# A minibinder at the edge of a bacterial cupin domain

The target is a bacterial protein containing a cupin type-2 domain, and the chain shown may be just one domain of it. The binding site is mostly loops, beside a small patch of strand surface.

Target sequence: MELTTKANFPRAGMSGDAPMKHYQYDSGEKYTPFNHFEMTTQVMFNPDSGSDKMNFTLSTLCKGAGSNDEVHDFSDQIFYMVKGSMKMFSQGKLIAHLHQGDAILVKAGEPHSVINDSDEPCVYNAITVPPLPKTH

The starting minibinder, 94 residues long: MKKIKSLYGVIKKYKESEENPRPYKINVYLNGKKIATGEFRKLENAEEMLYIYVDQYEQQYGIKFEPTDEPFEDDDGEQLLAMKIPDSFLEEEE

This is the structural model for those sequences.
């Protein structure tokens, strides 16, 4: 019978590459994505900055902001409304009017677009699983 | 938190074209590094977004922006609005 000795634990946290990542609110680079208008997005986590399992973004939409039609062949997306409201369409048909606290799951292969047709800005998170391919 | 040496944001209008359909652009710089951009069809939305950024930075860093007519970015854009932290804020950090 082999006896186990005291296990050696690696030293924690001394190199600065912690396994947890903290995104401080509004610290990301903000930009207007392709195929979107009157809004900006910031990356919270993606394969370059925390996880190879998803993209996680925060988007702020002025009134009249939104996107043209998009489809992601291999990724599901969750849109979660942090503030305000927006409408989601698929191929010209209204699918949902999303309000603060609401979420919608867009399955891989489902065309979708969004519009903030209210008089106030709205804010949503988007979670994309698996991550989208990098664009060139 | 890094010490802030400069923080400013600017809205410029560039020539509108099929290749540039969102001519109103925001840029924000922290210590010379671009930390935010945005491209807009409408000036009122660019202004609203810049003020959203400004409010967040004021809360995050405990600072106060003020408008300025100082020119920023030596390029072909027409500067329409700029905001910066004032010199008096920088003096108080001694």
């Amino acid at each position: 019978m082999e006896l186990t000795t005291k296990a050696n634990f690696p030293r924690a946290g001394m190199s600065g590459d912690a396994p947890m990542k903290h995104y401080q609110y509004d610290s990301g680079e903000k930009y207007t994505p392709f195929n979107h208008f009157e809004m900006t997005t910031q990356v919270m986590f993606n394969p370059d900055s925390g996880s190879d399992k998803m993209n996680f973004t925060l988007s702020t939409l002025c009134k009249g902001a939104g996107s043209n039609d998009e489809v992601h062949d291999f990724s599901d997306q969750i849109f979660y409304m942090v503030k305000g409201s927006m409408k989601m369409f698929s191929q010209g048909k209204l699918i949902a009017h999303l309000h603060q606290g609401d979420a919608i799951l867009v399955k891989a292969g489902e065309p979708h677009s969004v519009i903030n047709d209210s008089d106030e800005p709205c804010v949503y998170n988007a979670i994309t699983v698996p991550p989208l391919p990098k664009t060139h | 938190m890094k010490k802030i040496k400069s923080l400013y944001g600017v809205i410029k209008k560039y020539k509108e074209s099929e290749e540039n359909p969102r001519p109103y652009k925001i840029n924000v710089y922290l210590n010379g590094k671009k930390i935010a951009t945005g491209e807009f069809r409408k000036l009122e939305n660019a202004e609203e977004m810049l003020y959203i950024y400004v409010d967040q930075y004021e809360q995050q860093y405990g600072i106060k922006f003020e408008p300025t007519d100082e020119p920023f970015e030596d390029d072909d854009g027409e500067q329409l609005l700029a905001m910066k932290i004032p010199d008096s804020f920088l003096e108080e950090e001694e």

The binder's third strand makes backbone hydrogen bonds with the target's Lys30 and Thr32. The following loop meets the target's Phe37 and Glu38, and the first helix lies across the target's Met39, Thr40, Thr60 and Cys62. Every structure and binding outcome here comes from computation, not experiment. Each candidate adds mutations to the best binder so far, the working design.

## The helix face and the neighbouring loops

The first candidate is K42H/M49E. The binder's Lys42 makes a backbone hydrogen bond to the target's Glu38, while Met49, on the helix, rests against the target's Met39, Thr40, Thr60 and Cys62. Next to the starting design, this variant is predicted to bind far worse. No reliable complex emerges. Burying a carboxylate in an uncharged patch is a plausible cause, though the histidine may contribute.

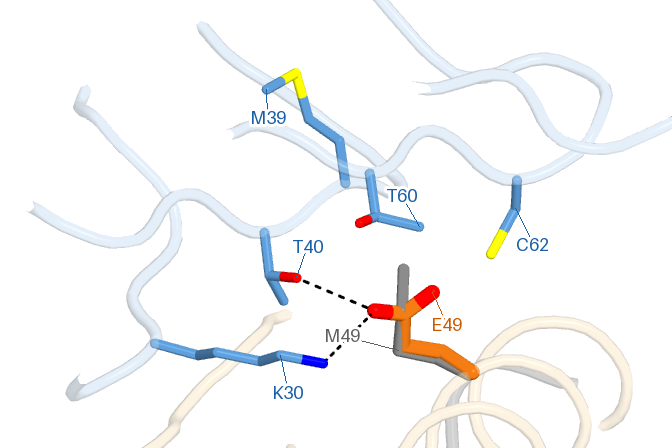
M49E with target Lys30, Met39, Thr40, Thr60 and Cys62; close-ups show the old side chain in gray, the new in orange and target residues in blue. Throughout, dashed lines are the polar contacts of just the one model drawn; some don't hold up in repeat predictions, and the text doesn't count them.

In L7V/Y53W/Q56I, Leu7 on the first strand has no steady partner. On the helix, Tyr53 leans on the target's Lys30 and hydrogen-bonds to its Thr40, and Gln56 touches the target's Tyr25 and Asp26. The combination strengthens predicted binding and becomes the working design. Trp53 packs against both of the tyrosine's partners, Ile56 keeps target Asp26, and Val7 stays out of contact. The larger ring may repay the lost hydrogen bond, but no single mutation can be credited.

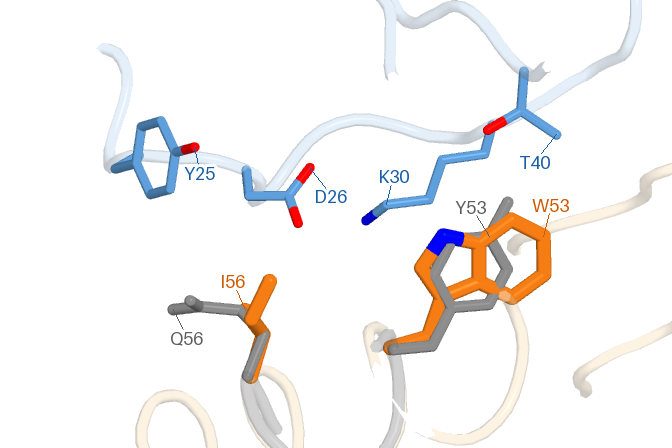
Y53W and Q56I with target Tyr25, Asp26, Lys30 and Thr40.

R22Y/I35N/E48F spans loop, strand and helix. In the working design, Arg22 touches the target's Thr32 and bonds to its His36 backbone, Ile35 pairs backbones with target Lys30, and Glu48 rests on target Pro121. The computed outcome is negative for binding. Tyr22 moves onto target Phe37 and Phe48 keeps the proline, but Asn35 only grazes the target's Glu29 and Lys30. The binder's Lys42, Met49 and Tyr57 also lose contacts, suggesting a loosening that spreads beyond the mutated sites.

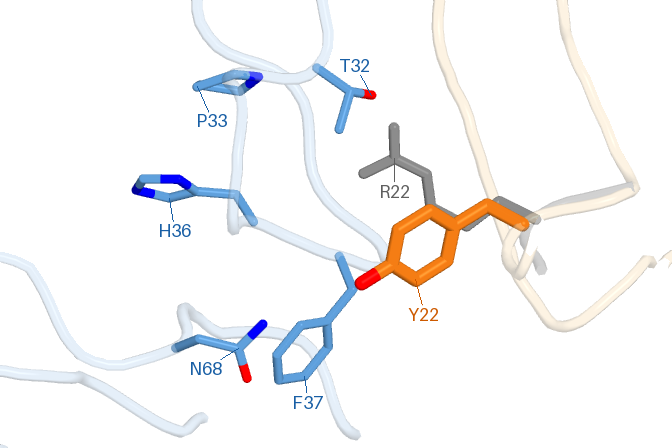
R22Y with target Thr32, Pro33, His36, Phe37 and Asn68.

## The third strand and the start of the helix

I35N/T37Q changes two strand residues whose backbones hydrogen-bond with that of the target's Lys30. Against the target, it makes for a far worse predicted binder. Both backbone bonds survive, and Gln37 adds packing on target Tyr31, although the binder's Tyr57 loses its bond to the lysine. The contacts hardly explain so large a drop; perhaps removing two beta-branched residues, which favor strands, destabilizes this edge.

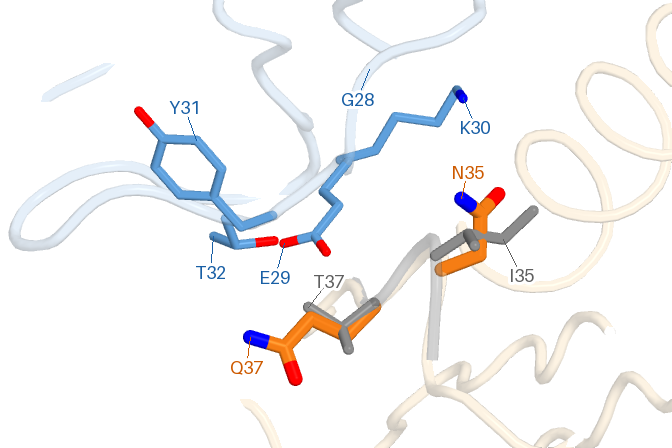
T37Q and I35N with the target stretch from Gly28 to Thr32.

Next is F40R/E44G/Y57F. The strand's Phe40 lies against target Glu38; on the helix, Glu44 forms a salt bridge with target Lys63 and Tyr57 hydrogen-bonds to target Lys30. This binder is expected to be far looser than the working design. It has no dependable placement. Lost aromatic packing, a flexible glycine in the helix and the missing hydroxyl could each be responsible.

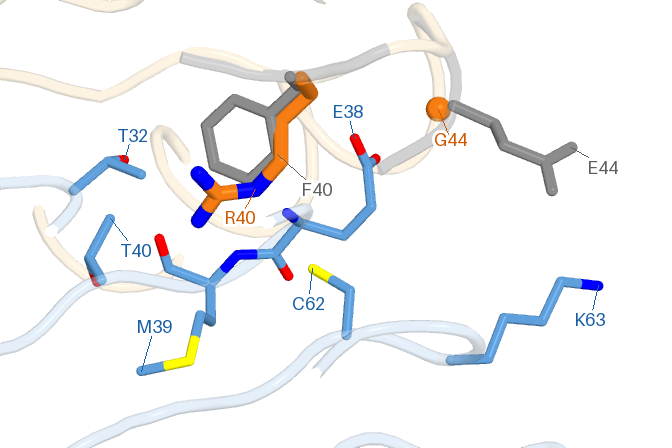
F40R and E44G, overlaid on the earlier design's pose, with target residues including Glu38 and Lys63.

N45L/I56K alters both ends of the helix's contact face. Asn45 hydrogen-bonds to the target's Glu38 and Lys63 backbone and touches its Cys62, while Ile56 sits against target Asp26. Next to the working design, the variant is predicted to bind far worse. The model cannot settle on a complex. Leucine lacks the amide's hydrogen-bonding groups, and any attraction between the new lysine and the aspartate apparently fails to compensate.

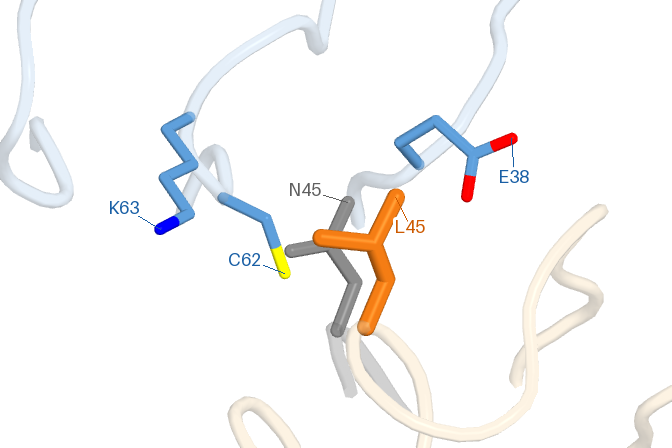
N45L with target Glu38, Cys62 and Lys63.

I35N/F40R brings together two mutations already seen, at the backbone pairing of Ile35 with target Lys30 and the packing of Phe40 on target Glu38. It greatly weakens predicted binding, leaving the bound arrangement uncertain. Both swaps put polar side chains in place of hydrophobic ones, which might disturb the strand's seating within the binder as well as the interface.

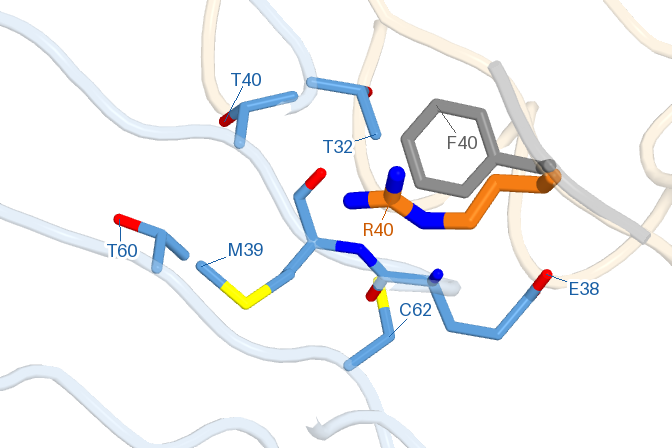
F40R, overlaid on the earlier design's pose, with target Thr32, Glu38, Met39, Thr40, Thr60 and Cys62.

N45F/E48A replaces the asparagine that links the target's Glu38 and Lys63, along with the glutamate beside target Pro121. Computed against the working design, the outcome is strongly negative. There is no trustworthy pose to inspect, but a bulky ring without hydrogen-bonding groups seems ill suited to the polar niche of Asn45, consistent with the leucine candidate.

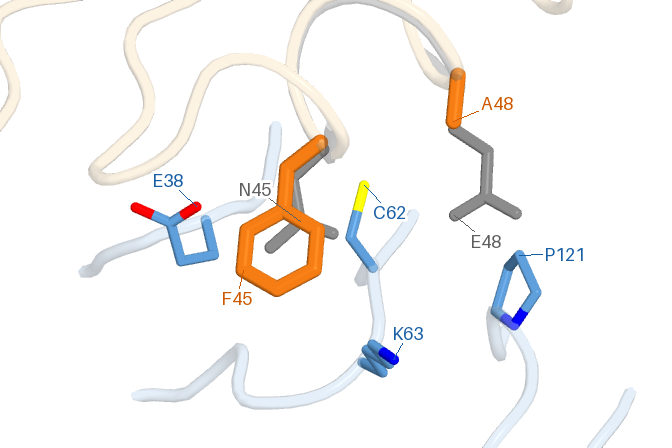
N45F and E48A, overlaid on the earlier design's pose, with target Glu38, Cys62, Lys63 and Pro121.

## Along the strand and across to the helix

In A36G/E39M, the strand's Ala36 starts out against target Lys30, and Glu39 makes a backbone hydrogen bond to target Thr32. The pair makes for a much poorer binder in the prediction. Met39 retains the backbone bond, but Gly36 scarcely reaches the lysine, which also loses its bond from the binder's Tyr57. Glycine may cost both packing and strand rigidity, though the lost charge at position 39 could matter too.

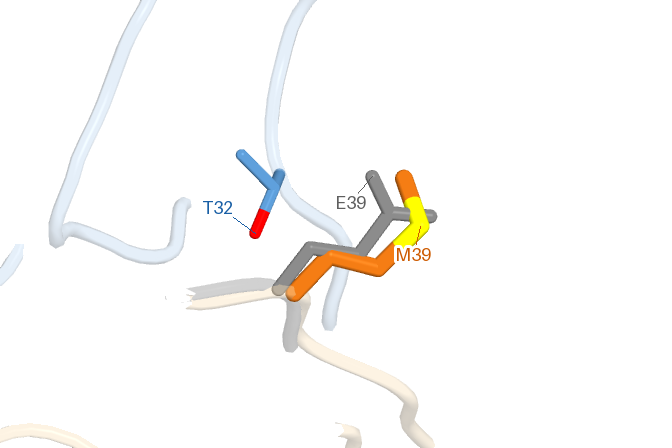
E39M with target Thr32.

K34Y/E44V changes Lys34, a strand residue that just brushes target Glu29, and Glu44, the salt-bridge partner of target Lys63. The binder is expected to be looser than the working design. Tyr34 remains marginal, and Val44 has no steady partner. Losing the charge pair may contribute, as may valine's modest taste for helices.

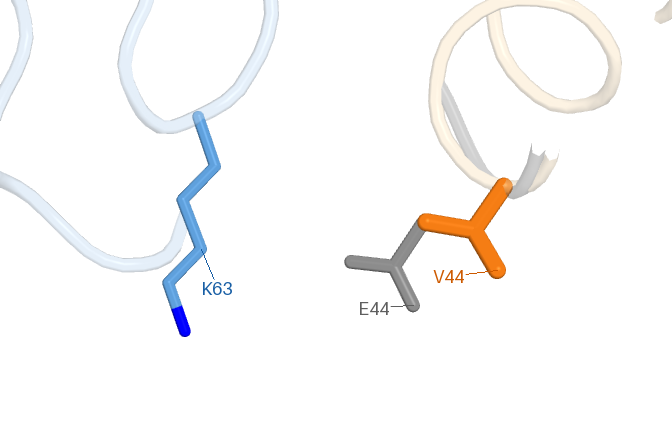
E44V with target Lys63.

T37N/I52V involves Thr37, paired through its backbone with target Lys30, and the helix's Ile52, in glancing contact with target Thr60 and Pro121. Next to the working design, the variant binds far worse in the model. Asn37 actually adds hydrogen bonds, extending the pairing to target Tyr31. However, Val52 falls out of contact, Glu44 loses its salt bridge and Glu48 leaves the proline. The gain along the strand may come at the helix's expense.

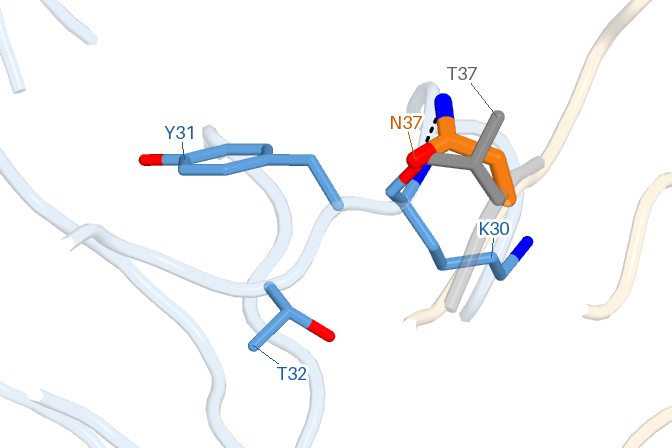
T37N with target Lys30, Tyr31 and Thr32.

## Around the target's Glu38

R41S/E44D/I52L starts at the loop's Arg41, which lies on the target's Phe37 and Glu38 and makes a backbone bond to the latter. Glu44 pairs with target Lys63, and Ile52 skims target Thr60 and Pro121. These mutations leave predicted binding about unchanged, and the working design stays. Ser41 keeps the backbone bond and adds another hydrogen bond to the glutamate, Asp44 preserves the salt bridge, and Leu52 grazes the threonine. The new bond may offset the lost arginine packing and the bonds lost by the binder's Arg22 and Lys42.

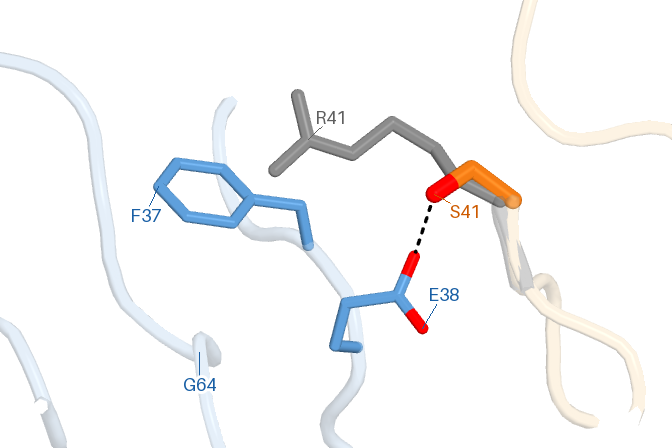
R41S with target Phe37, Glu38 and Gly64.

A36E/F40L changes the strand residues that rest on the target's Lys30 and Glu38, respectively. It makes for a far worse predicted binder, with no convincing docked structure. A glutamate near a lysine looks reasonable, but it may fit poorly, or leucine may be unable to replace the ring. This candidate cannot separate the two.

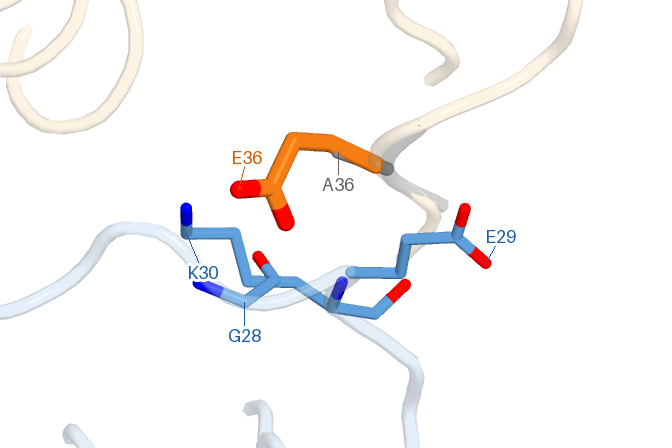
A36E, overlaid on the earlier design's pose, with target Gly28, Glu29 and Lys30.

F40Y/N45Y/E48L alters Phe40 and Asn45, both in contact with target Glu38, and Glu48 on target Pro121. The computed effect on binding is sharply negative, and the binder's position is unresolved. Again a larger residue replaces Asn45, which suggests crowding and lost hydrogen bonds, although the other mutations could share the blame.

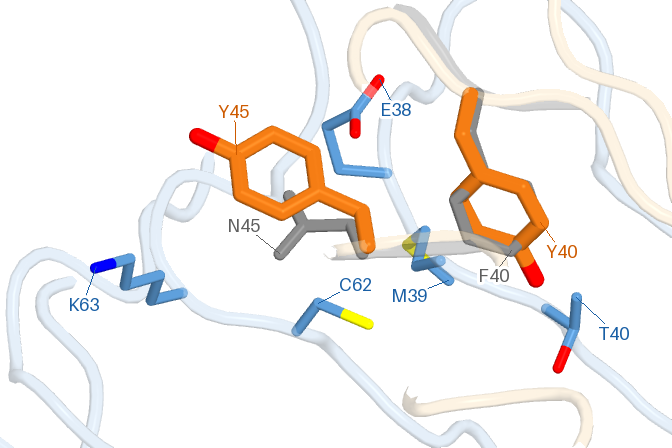
F40Y and N45Y, overlaid on the earlier design's pose, with target Glu38, Met39, Thr40, Cys62 and Lys63.

## The loops around the rim

R22M/E48T replaces Arg22, which meets the target's Thr32 and His36 backbone, and Glu48, still on target Pro121. This binder is expected to be tighter than the working design, and both mutations are carried forward. Met22 settles against target Phe37, and Thr48 against target Cys62. A flexible, nonpolar methionine should suit an aromatic neighbour, but either change could supply the gain.

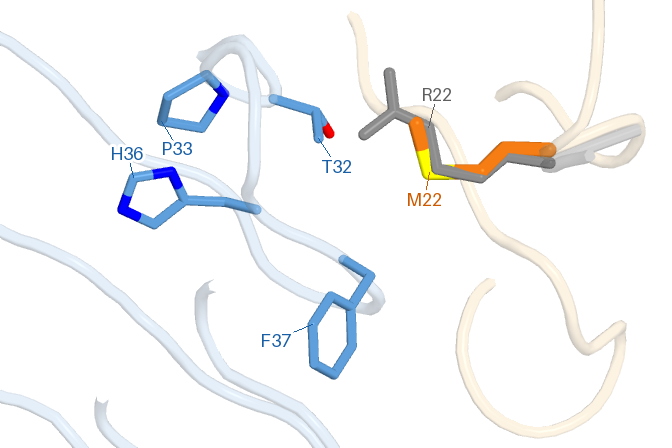
R22M with target Thr32, Pro33, His36 and Phe37.

A36D/T48E puts an acid where Ala36 touches target Lys30, and returns Thr48, on target Cys62, to glutamate. Next to the working design, the variant is predicted to bind better, and it takes over. Asp36 forms salt bridges with the target's Arg11 and Lys30, and also packs on that lysine and bonds to its backbone. Glu48 regains target Pro121.

The pose shifts, bringing the binder's Ile56 and Gln60 onto target Tyr25, while Gln60 leaves target Gln24 and Glu44 gives up its salt bridge. A short acid between two basic side chains is an attractive explanation, though it is not tested alone. The earlier glutamate at position 36 is longer and comes with F40L, either of which could account for the contrast.

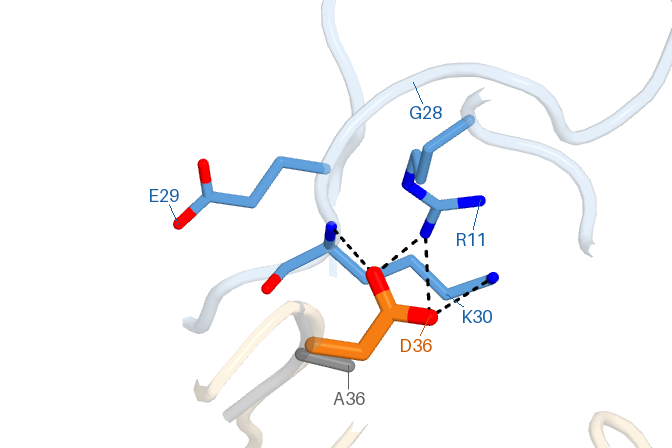
A36D, with the old binder overlaid on the new pose, beside target Arg11, Gly28, Glu29 and Lys30.

In G9I/M22R/Q60A, Gly9 on the first strand has no steady target contact, Met22 lies on target Phe37, and the helix's Gln60 on target Tyr25. The set greatly weakens modelled binding. Arg22 keeps the phenylalanine and bonds to the target's His36 backbone, while Ile9 and Ala60 make no lasting contact. The binder's Phe40 gains target Thr40, but Thr37 loses a bond to the target's Lys30 backbone. Lost tyrosine packing or strain from replacing glycine may matter; the contacts alone do not explain the size of the drop.

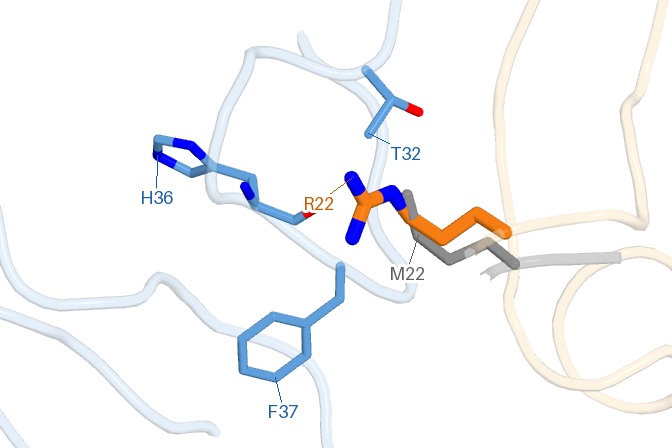
M22R with target Thr32, His36 and Phe37.

I56T/Y57F changes helix neighbours: Ile56 lies against the target's Tyr25 and Asp26, and Tyr57 now against its Phe9. Computed against the working design, the outcome is negative. The pose moves, with Thr56 touching and hydrogen-bonding to the aspartate, Phe57 lacking a steady partner, and Gln60 leaving target Tyr25. The new polar bond apparently does not repay the lost packing on the target's aromatic rings.

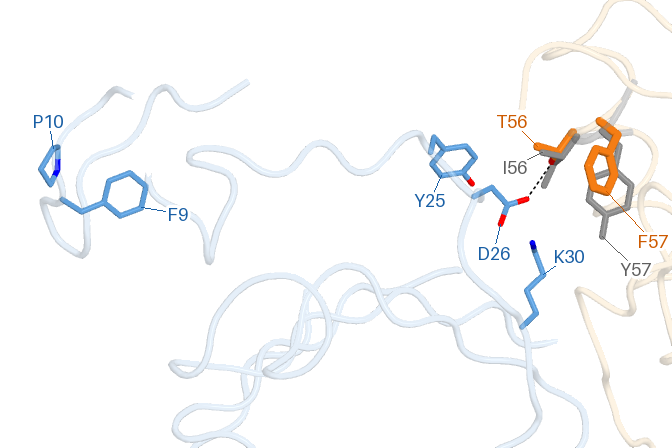
I56T and Y57F with target Phe9, Pro10, Tyr25, Asp26 and Lys30.

## The whole interface

The best design is the one reached with A36D/T48E. It carries L7V/R22M/A36D/Y53W/Q56I relative to the start, has a confidently modelled interface, and is predicted to bind far better than the starting binder.

Final sequence: MKKIKSVYGVIKKYKESEENPMPYKINVYLNGKKIDTGEFRKLENAEEMLYIWVDIYEQQYGIKFEPTDEPFEDDDGEQLLAMKIPDSFLEEEE

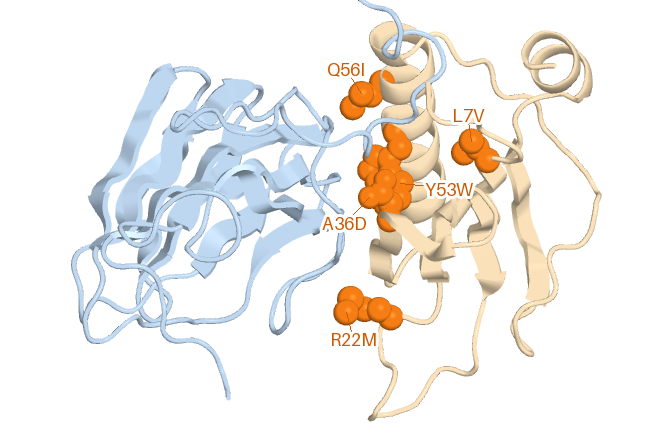
The final complex, with the target in pale blue, the binder in pale orange and side chains that differ from the start as orange spheres.

The predictions favor a binder that lays a strand along the target's Lys30 to Thr32, with beta-branched Ile35 and Thr37 flanking a short acid, Asp36, that reaches the target's Arg11 and Lys30. Around target Glu38, they favor aromatic Phe40, backbone bonds from positions 41 and 42, and the small amide of Asn45. Nonpolar packing supplies much of the rest: Met49 and Trp53 on the target's strand surface, Ile56 on its Tyr25, and Met22 on its Phe37. The binder's Gln60 also meets that tyrosine, while Ile4, Leu30, Ile35, Tyr57 and Ile63 gather around target Phe9.

There appears to be some latitude at binder positions 41, 44 and 48. Because every candidate combines mutations, the cautions are inferences, but the predictions argue against a charge at 49, larger hydrophobic or aromatic residues at 45, asparagine at 35, glycine at 36, and replacing Thr37, Phe40 or Tyr57. They favor keeping strand and helix seated together over gaining a local hydrogen bond at the cost of packing.